The target is a bacterial adenosylmethionine decarboxylase.

Target sequence: MVAGVYRGRHLLIDCNEVPRSVCLDDQGVLDAMARAARRAGATVISQVRYRFGHESAPGFTAMVLLDESHCSAHSYADLGQIALDIFTCGKTSPQAILEHLREEIDLGSITTRQLERFSLEEGPAADGQNSETHREEQANP

Starting minibinder: GRREITMTPDEALDVAEDAVERLEADPRLKPPRGVADDLSPDDAFFMALAILAAADGIPGDAVIVIDGPPTDEDRARARRLYERYREILRRRS

Predicted complex (target, then binder):
């Protein structure tokens, strides 16, 4: 296993059938993202949110910057959808952040895909191994 | 204790640009590293703000709230700042 030789993991999460109340709760979702990141051992550096819907369908954008990571959410309340991105470097697991987040808020039915960034692996030990711990998943709860 | 800091997109981008300029001018400053490629224009805008709020010394438990919609020009400006920040990270390892 050489998972510790790459610099980053990017978990892409498509959330569907998210309750409208969650899709409109920019403050609550941002707060949950920050708590989930802290519980996974990350240090929160900054937090930004923007609620929209005057000129478009209602929703929000939320972003948490972590010491070596970030989490973002884009919410589309009329569609019941949240696009959630979790990028981590170092030891912080994006799956751990997602698991903590799901414990606090209802993200509906999720589909995930993980990408590896800035791999430090040398040579062909990546015969599928770099994706073994964080393979793209097609998951429905 | 949660603190909120409300900024217009223009105000936030001015802070962000000042922070990028400081980082460019002093290679010893250590920028936050939590950045990914291939962000949407909206993600790049908010990532730029989050990065630069940290560089400007805003505490991590404070929340930046953007007041009013960013224009297309605001998003393009943010994308350019984000790309400048990414270049700093690339050059400094």
């Amino acid at each position: 296993m050489v998972a510790g030789v790459y610099r980053g993991r990017h978990l892409l999460i498509d959330c569907n059938e998210v309750p409208r109340s969650v899709c409109l709760d920019d403050q609550g979702v941002l707060d949950a993202m920050a708590r989930a990141a802290r519980r996974a051992g990350a240090t929160v550096i900054s937090q930004v949110r923007y609620r929209f819907g005057h000129e478009s369908a209602p929703g929000f954008t939320a972003m948490v910057l972590l010491d070596e990571s970030h989490c973002s959410a884009h919410s589309y309340a009329d569609l019941g959808q949240i696009a959630l991105d979790i990028f981590t470097c170092g030891k912080t697991s994006p799956q751990a952040i997602l698991e903590h987040l799901r414990e606090e808020i209802d993200l509906g039915s999720i589909t995930t895909r993980q990408l590896e960034r800035f791999s430090l692996e040398e040579g062909p030990a990546a015969d599928g191994q770099n994706s073994e711990t964080h393979r793209e998943e097609q998951a429905n709860p | 204790g949660r603190r909120e800091i409300t900024m217009t997109p223009d105000e936030a981008l001015d802070v962000a640009e000042d922070a990028v300029e400081r980082l460019e001018a002093d290679p010893r400053l250590k920028p936050p590293r939590g950045v990914a490629d291939d962000l949407s224009p909206d993600d790049a805008f908010f990532m730029a703000l989050a990065i630069l709020a940290a560089a400007d010394g805003i505490p991590g438990d404070a929340v930046i709230v953007i007041d009013g919609p960013p224009t297309d020009e605001d998003r393009a400006r943010a994308r350019r700042l984000y790309e400048r920040y990414r270049e700093i990270l690339r050059r400094r390892s």

All structures and binding effects here are computed, not measured.

## Variant 1

The binder mutations are Gly34→Ala/Asp37→Pro/Ala50→Leu. Gly34's backbone hydrogen-bonds to target His70, and Asp37, in the same loop, salt-bridges target Arg117. Helix residue Ala50 touches target Leu65 and makes a backbone hydrogen bond to target Ser46.

The predicted verdict is beneficial, so this becomes the working design. Leu50 keeps its hydrogen bond and spreads across target Ser46, Gln47, Val48, Met63 and Leu65. Both polar loop contacts go, while Pro37 meets target Phe87. Better hydrophobic coverage probably helps, though no single mutation can take the credit.

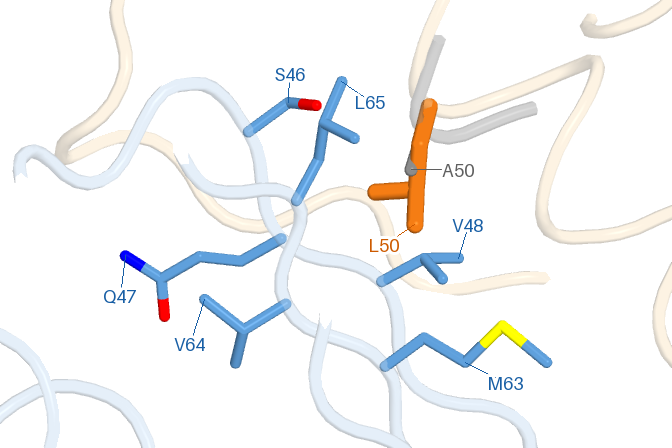
Ala50→Leu beside target Ser46, Val48, Met63 and Leu65, with the old side chain gray, the new one orange and target residues blue. Here and below, any dashes link polar atoms that lie close in one sampled model; a bond that most other predictions lack is treated as absent in the text.

## Variant 2

Asp43→Asn/Phe46→Ser/Leu50→Ile changes the helix. Asp43 hydrogen-bonds to target His74, Phe46 covers target Val48, Tyr50, Thr61 and Met63, and Leu50 fills the adjoining patch.

The outcome is a large loss of predicted binding. Asn43 and Ser46 only graze the target, and Ile50 retains just target Met63 and Leu65, suggesting a hollowed-out interface.

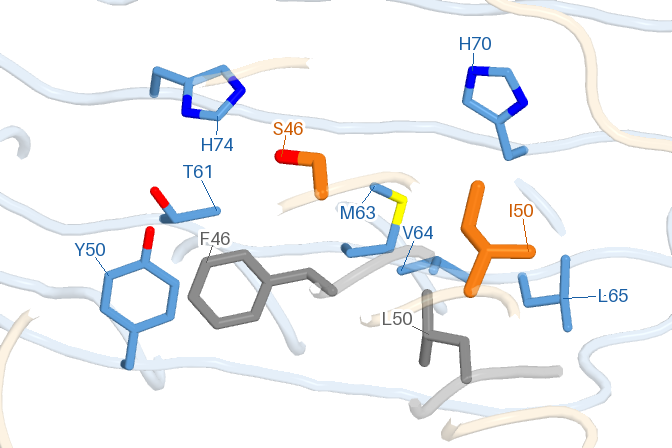
Leu50→Ile and Phe46→Ser with target Tyr50, Thr61, Met63 and Leu65.

## Variant 3

In Gly60→Ile/Val63→Tyr, the loop glycine starts with a backbone hydrogen bond to target Gln47, and the strand valine rests on target Leu30, Gln47 and Arg49.

Computed affinity goes sharply down. Those contacts survive, Ile60 adds target Val44, and Tyr63 hydrogen-bonds to target Gln27, so the contacts don't explain the drop.

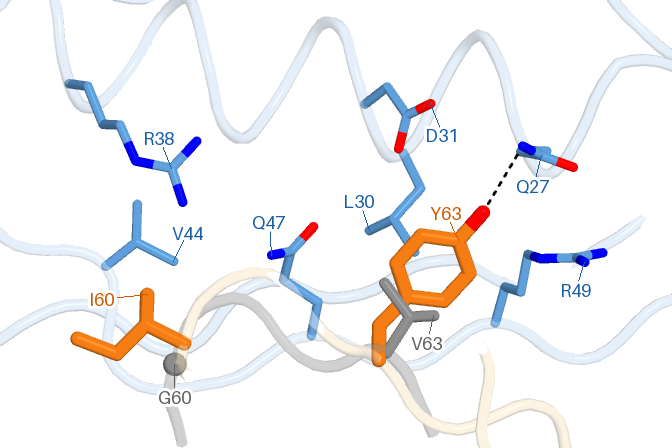
Val63→Tyr and Gly60→Ile with target Gln27, Leu30, Val44, Gln47 and Arg49.

## Variant 4

Next is Glu4→Pro/Asp38→Pro/Ala54→Arg. Glu4, on the first strand, salt-bridges target Arg49. Loop residue Asp38 brushes target Arg117, and helix residue Ala54 brushes target Ile45 and Ser46.

The variant is predicted to be strongly detrimental. Arg54 lies against target Ile45, but neither proline holds a contact. The lost salt bridge and a proline disturbing the strand are plausible causes.

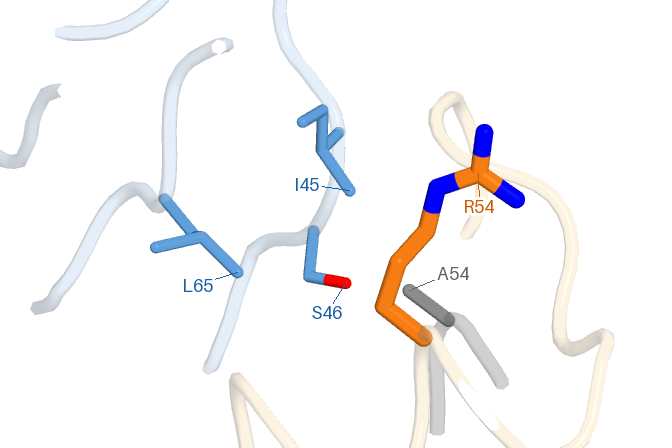
Ala54→Arg near target Ile45, Ser46 and Leu65.

## Variant 5

Val35→Pro/Leu50→Val/Asp61→Asn alters the broadly packed leucine and two loop residues. Val35 contacts target Glu68 and Phe87, while Asp61 skims target Arg38 and Gln47.

The modelled result is a large loss of binding. Pro35 adds target Ser69 and Asn61 stays peripheral, but Val50 no longer reaches target Gln47 or Met63. Valine may be too short here.

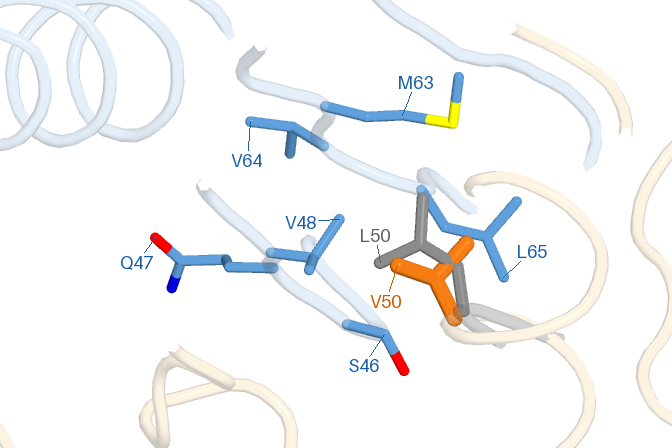
Leu50→Val with target Ser46, Gln47, Val48, Met63 and Leu65.

## Variant 6

Before Arg33→Glu/Ile58→Lys/Ile64→Asp, loop residue Arg33 salt-bridges target Glu68 and Ile58 grazes target Ile45. Strand residue Ile64 pairs its backbone with target Gln47 and Arg49 and leans on target Val48.

Expected affinity falls steeply. Lys58 remains marginal and the strand pairing holds, but Glu33 faces a like charge and Asp64 puts a carboxylate against a hydrophobic side chain. Either could be costly.

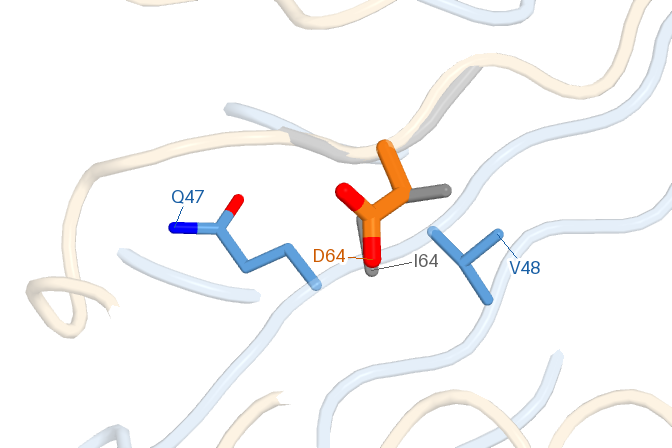
Ile64→Asp beside target Gln47 and Val48.

## Variant 7

Pro31→Leu/Met47→Ala replaces a loop proline with no lasting target contact and a helix methionine that sits against target His70.

The computed verdict is strongly detrimental. Neither new residue engages the target, and binder Asp43 loses target Met63. Shortening Met47 may leave a gap, though removing the proline could also loosen the loop.

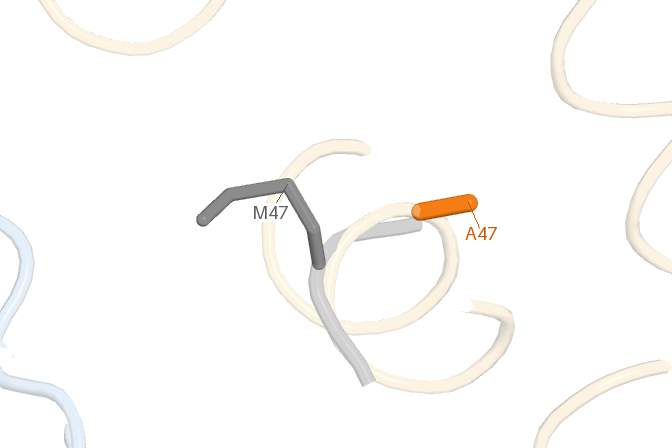
Met47→Ala, with the old binder overlaid on the new pose.

## Variant 8

Leu50→Tyr/Ile64→Tyr puts aromatic rings at helix and strand positions that both touch target Val48.

The outcome is a large predicted loss of binding. Tyr64 preserves the strand contacts, but Tyr50 keeps only target Met63, and binder Asp43 loses its hydrogen bond to target His74. Tyrosine is probably too bulky at binder position 50 for the helix to seat well.

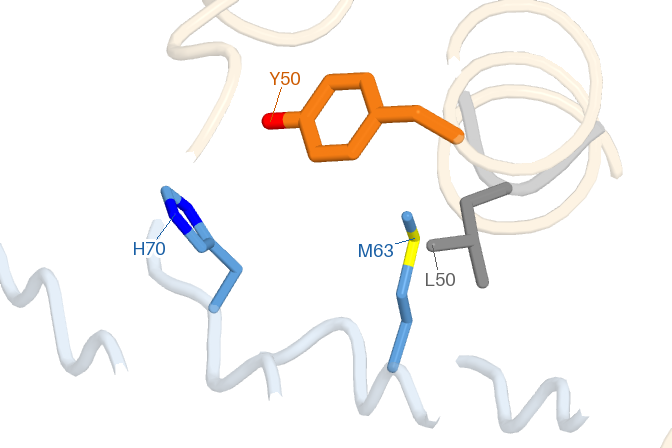
Leu50→Tyr with target Met63 and His70, the old binder overlaid on the new pose.

## Variant 9

Arg2→Tyr/Met47→Phe changes an arginine near the N-terminus that salt-bridges target Asp31, plus the methionine on target His70.

Predicted affinity is essentially flat, so variant 1 remains the working design. Tyr2 makes no stable contact, while Phe47 reaches target Met63, Leu65 and His70. Extra packing might offset the lost salt bridge, or neither change may matter much.

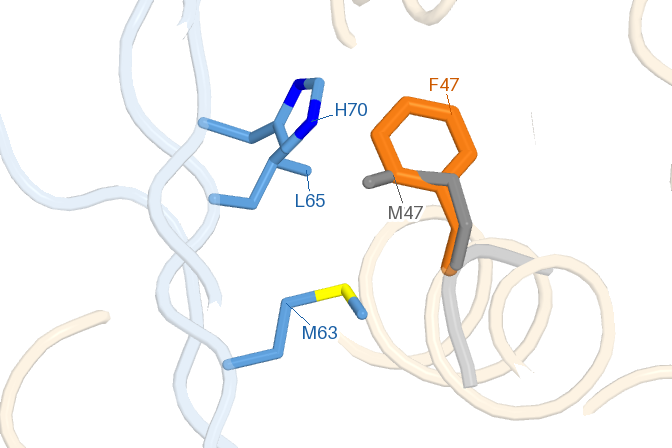
Met47→Phe with target Met63, Leu65 and His70.

## Variant 10

In Val35→Arg/Ile51→Val, the loop valine starts against target Glu68 and Phe87, and the helix isoleucine only skims target Ser46 and Leu65.

The modelled verdict is beneficial, and both mutations join the working design. Arg35 lies against target Cys89 and Phe118, while Val51 stays marginal. Arginine's long reach looks like the explanation, with no salt bridge involved, but the two mutations aren't tested separately.

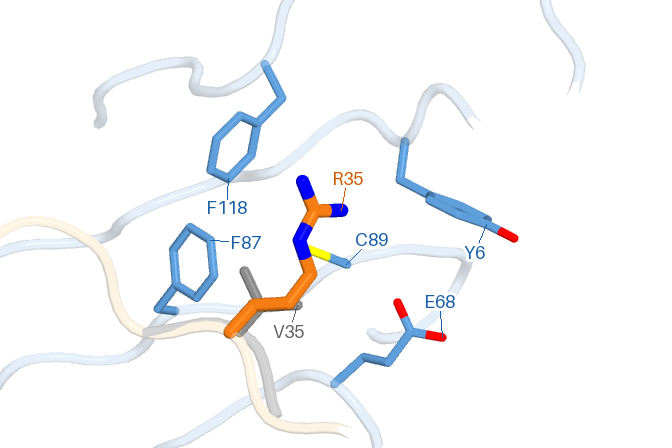
Val35→Arg with target Glu68, Phe87, Cys89 and Phe118.

## Variant 11

Arg35→Pro/Ile58→Met/Gly60→Ala changes three loop residues: Arg35 on target Cys89 and Phe118, Ile58 near target Ile45, and Gly60, bonded to target Gln47.

The result is a loss of computed binding. Pro35 contacts target Leu65 and Ser69 instead, and binder Arg33 loses its backbone hydrogen bond to target Glu68. Met58 disengages, while Ala60 picks up target Ile45. Rearrangement around Pro35 may be responsible.

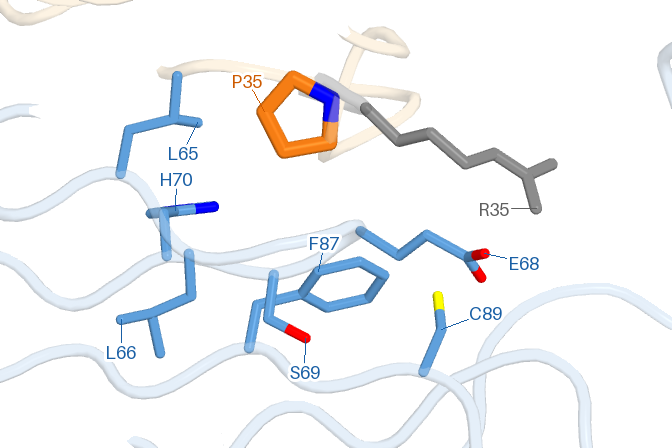
Arg35→Pro with target Leu65, Glu68, Ser69 and Cys89.

## Variant 12

Arg35→Pro/Phe46→Leu/Gly60→Ala repeats two of those loop mutations and replaces the ring covering target Val48, Tyr50, Thr61 and Met63.

Expected affinity goes down. Leu46 keeps the same partners, Ala60 again touches target Ile45, and Pro35 meets target Glu68, Ser69 and Phe87. The binder loses Arg33's backbone bond and Asp38's salt bridge to target Arg117, again suggesting a less secure loop.

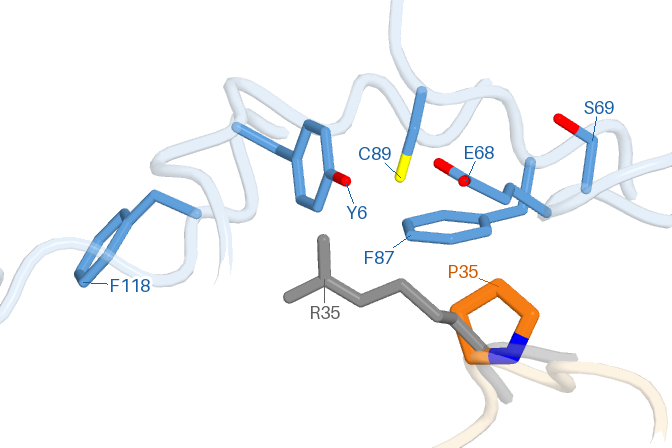
Arg35→Pro with target Glu68, Ser69, Phe87 and Phe118.

## Variant 13

Ala36→Ser/Val51→Thr adds hydroxyls at two lightly engaged positions, one in the loop near target His70 and one in the helix near target Ser46 and Leu65.

The pair is predicted to be detrimental. Ser36 gains a hydrogen bond to target His70, but the binder's Arg33 backbone bond and Asp38 salt bridge disappear. Thr51 only brushes target Leu65. The new bond apparently doesn't repay those losses.

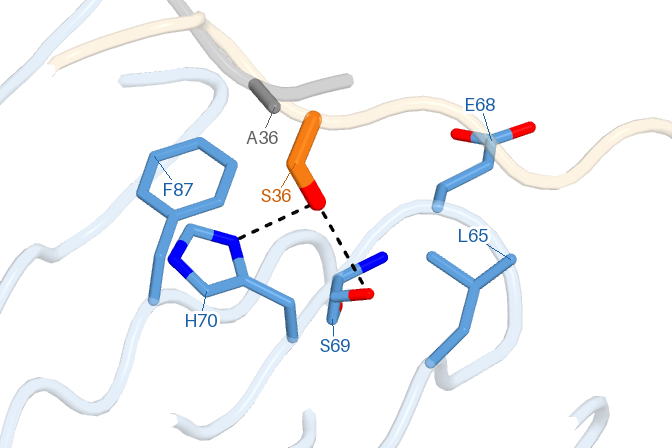
Ala36→Ser near target Glu68, Ser69 and His70.

## Variant 14

Phe46→Leu/Ala62→Asp changes the helix phenylalanine on the patch around target Met63 and a loop alanine that grazes target Gln47.

The outcome is a loss of modelled binding. Both positions keep their partners, and binder Asp61 gains a salt bridge to target Arg38, but binder Val63 loses target Arg49. Leucine may fill the patch less completely, although the contacts don't settle it.

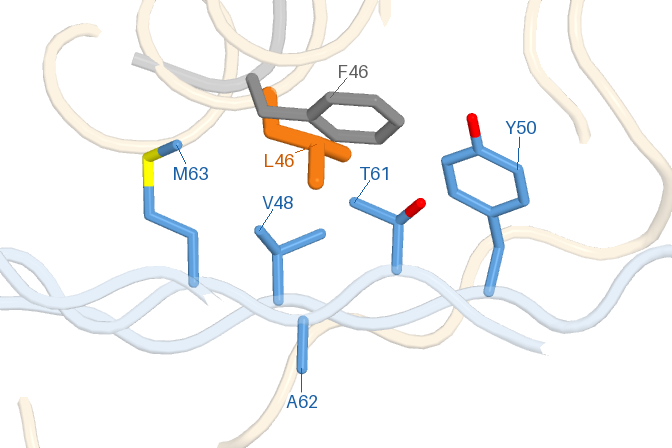
Phe46→Leu with target Val48, Tyr50, Thr61 and Met63.

## Variant 15

Asp42→Glu/Phe46→Leu combines the same ring replacement with a longer acid at a helix position that has no consistent target contact.

Computed affinity drops. Glu42 touches and hydrogen-bonds to target Tyr50, but binder Asp43 now sits near the like-charged target Asp85, and binder Val63 again loses target Arg49. The recurring Leu46 is a suspect, though it is never tested alone.

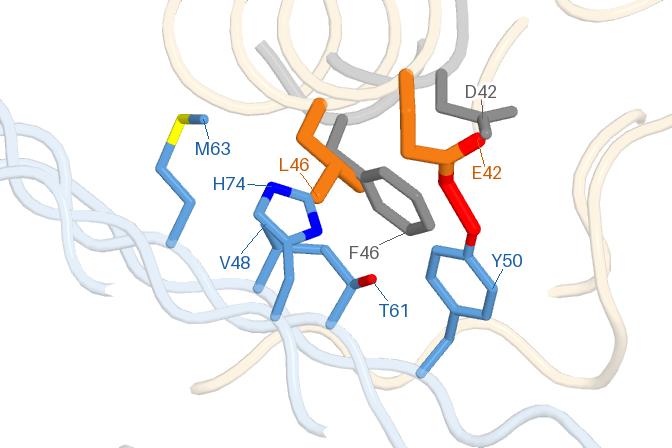
Phe46→Leu and Asp42→Glu with target Val48, Tyr50, Met63 and His74.

## Variant 16

Arg35→Pro/Asp42→Glu/Phe46→Leu repeats that pair and also replaces the arginine lying on target Cys89 and Phe118.

The predicted verdict is strongly detrimental. Pro35 and Glu42 make only glancing contacts, Leu46 loses target Tyr50, and the binder's Arg33 backbone bond and Asp38 salt bridge go. Only Arg35→Pro separates this from variant 15, so the larger drop supports keeping the arginine, probably as a loop anchor.

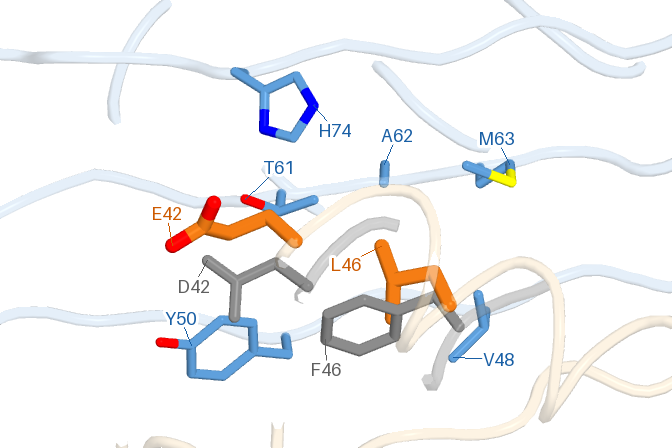
Phe46→Leu and Asp42→Glu with target Tyr50, Thr61, Met63 and His74.

## What the predictions favor

The best design is variant 10, with far better predicted binding than the start. It carries Gly34→Ala/Val35→Arg/Asp37→Pro/Ala50→Leu/Ile51→Val.

Final sequence: GRREITMTPDEALDVAEDAVERLEADPRLKPPRARAPDLSPDDAFFMALLVLAAADGIPGDAVIVIDGPPTDEDRARARRLYERYREILRRRS

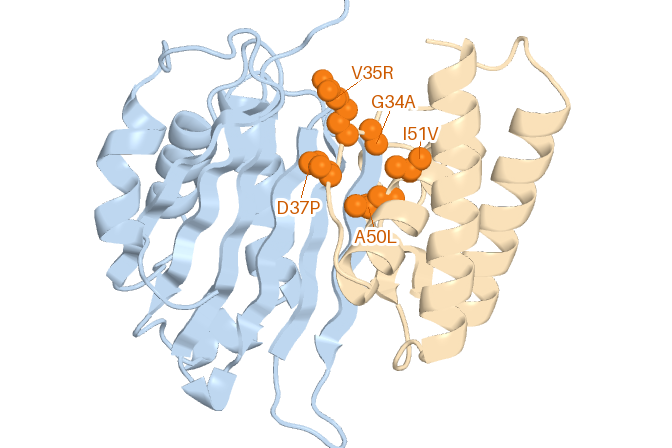
The final complex, with the target pale blue, the binder pale orange and side chains that differ from the start as orange spheres.

The predictions favor a hydrophobic helix face over target Val48, Met63 and Leu65. On the binder, that means phenylalanine at 46, a large nonpolar residue such as methionine or phenylalanine at 47, and leucine at 50, with Asp43 hydrogen-bonding to target His74. Alongside, the nonpolar binder strand from Val63 to Ile66 pairs with the backbone of target Gln47 and Arg49.

In the binder's loop, the favored Arg35 and Pro37 together cover target Phe87, Cys89 and Phe118. Complementary charges surround this packing: binder Arg33, Asp38 and Glu4 pair with target Glu68, Arg117 and Arg49, respectively.

Since the mutations come in groups, the warnings are tentative. The predictions disfavor shrinking binder positions 46 or 47, putting β-branched residues or tyrosine at 50, proline at 35 or acids at 33 and 64, and replacing Gly60.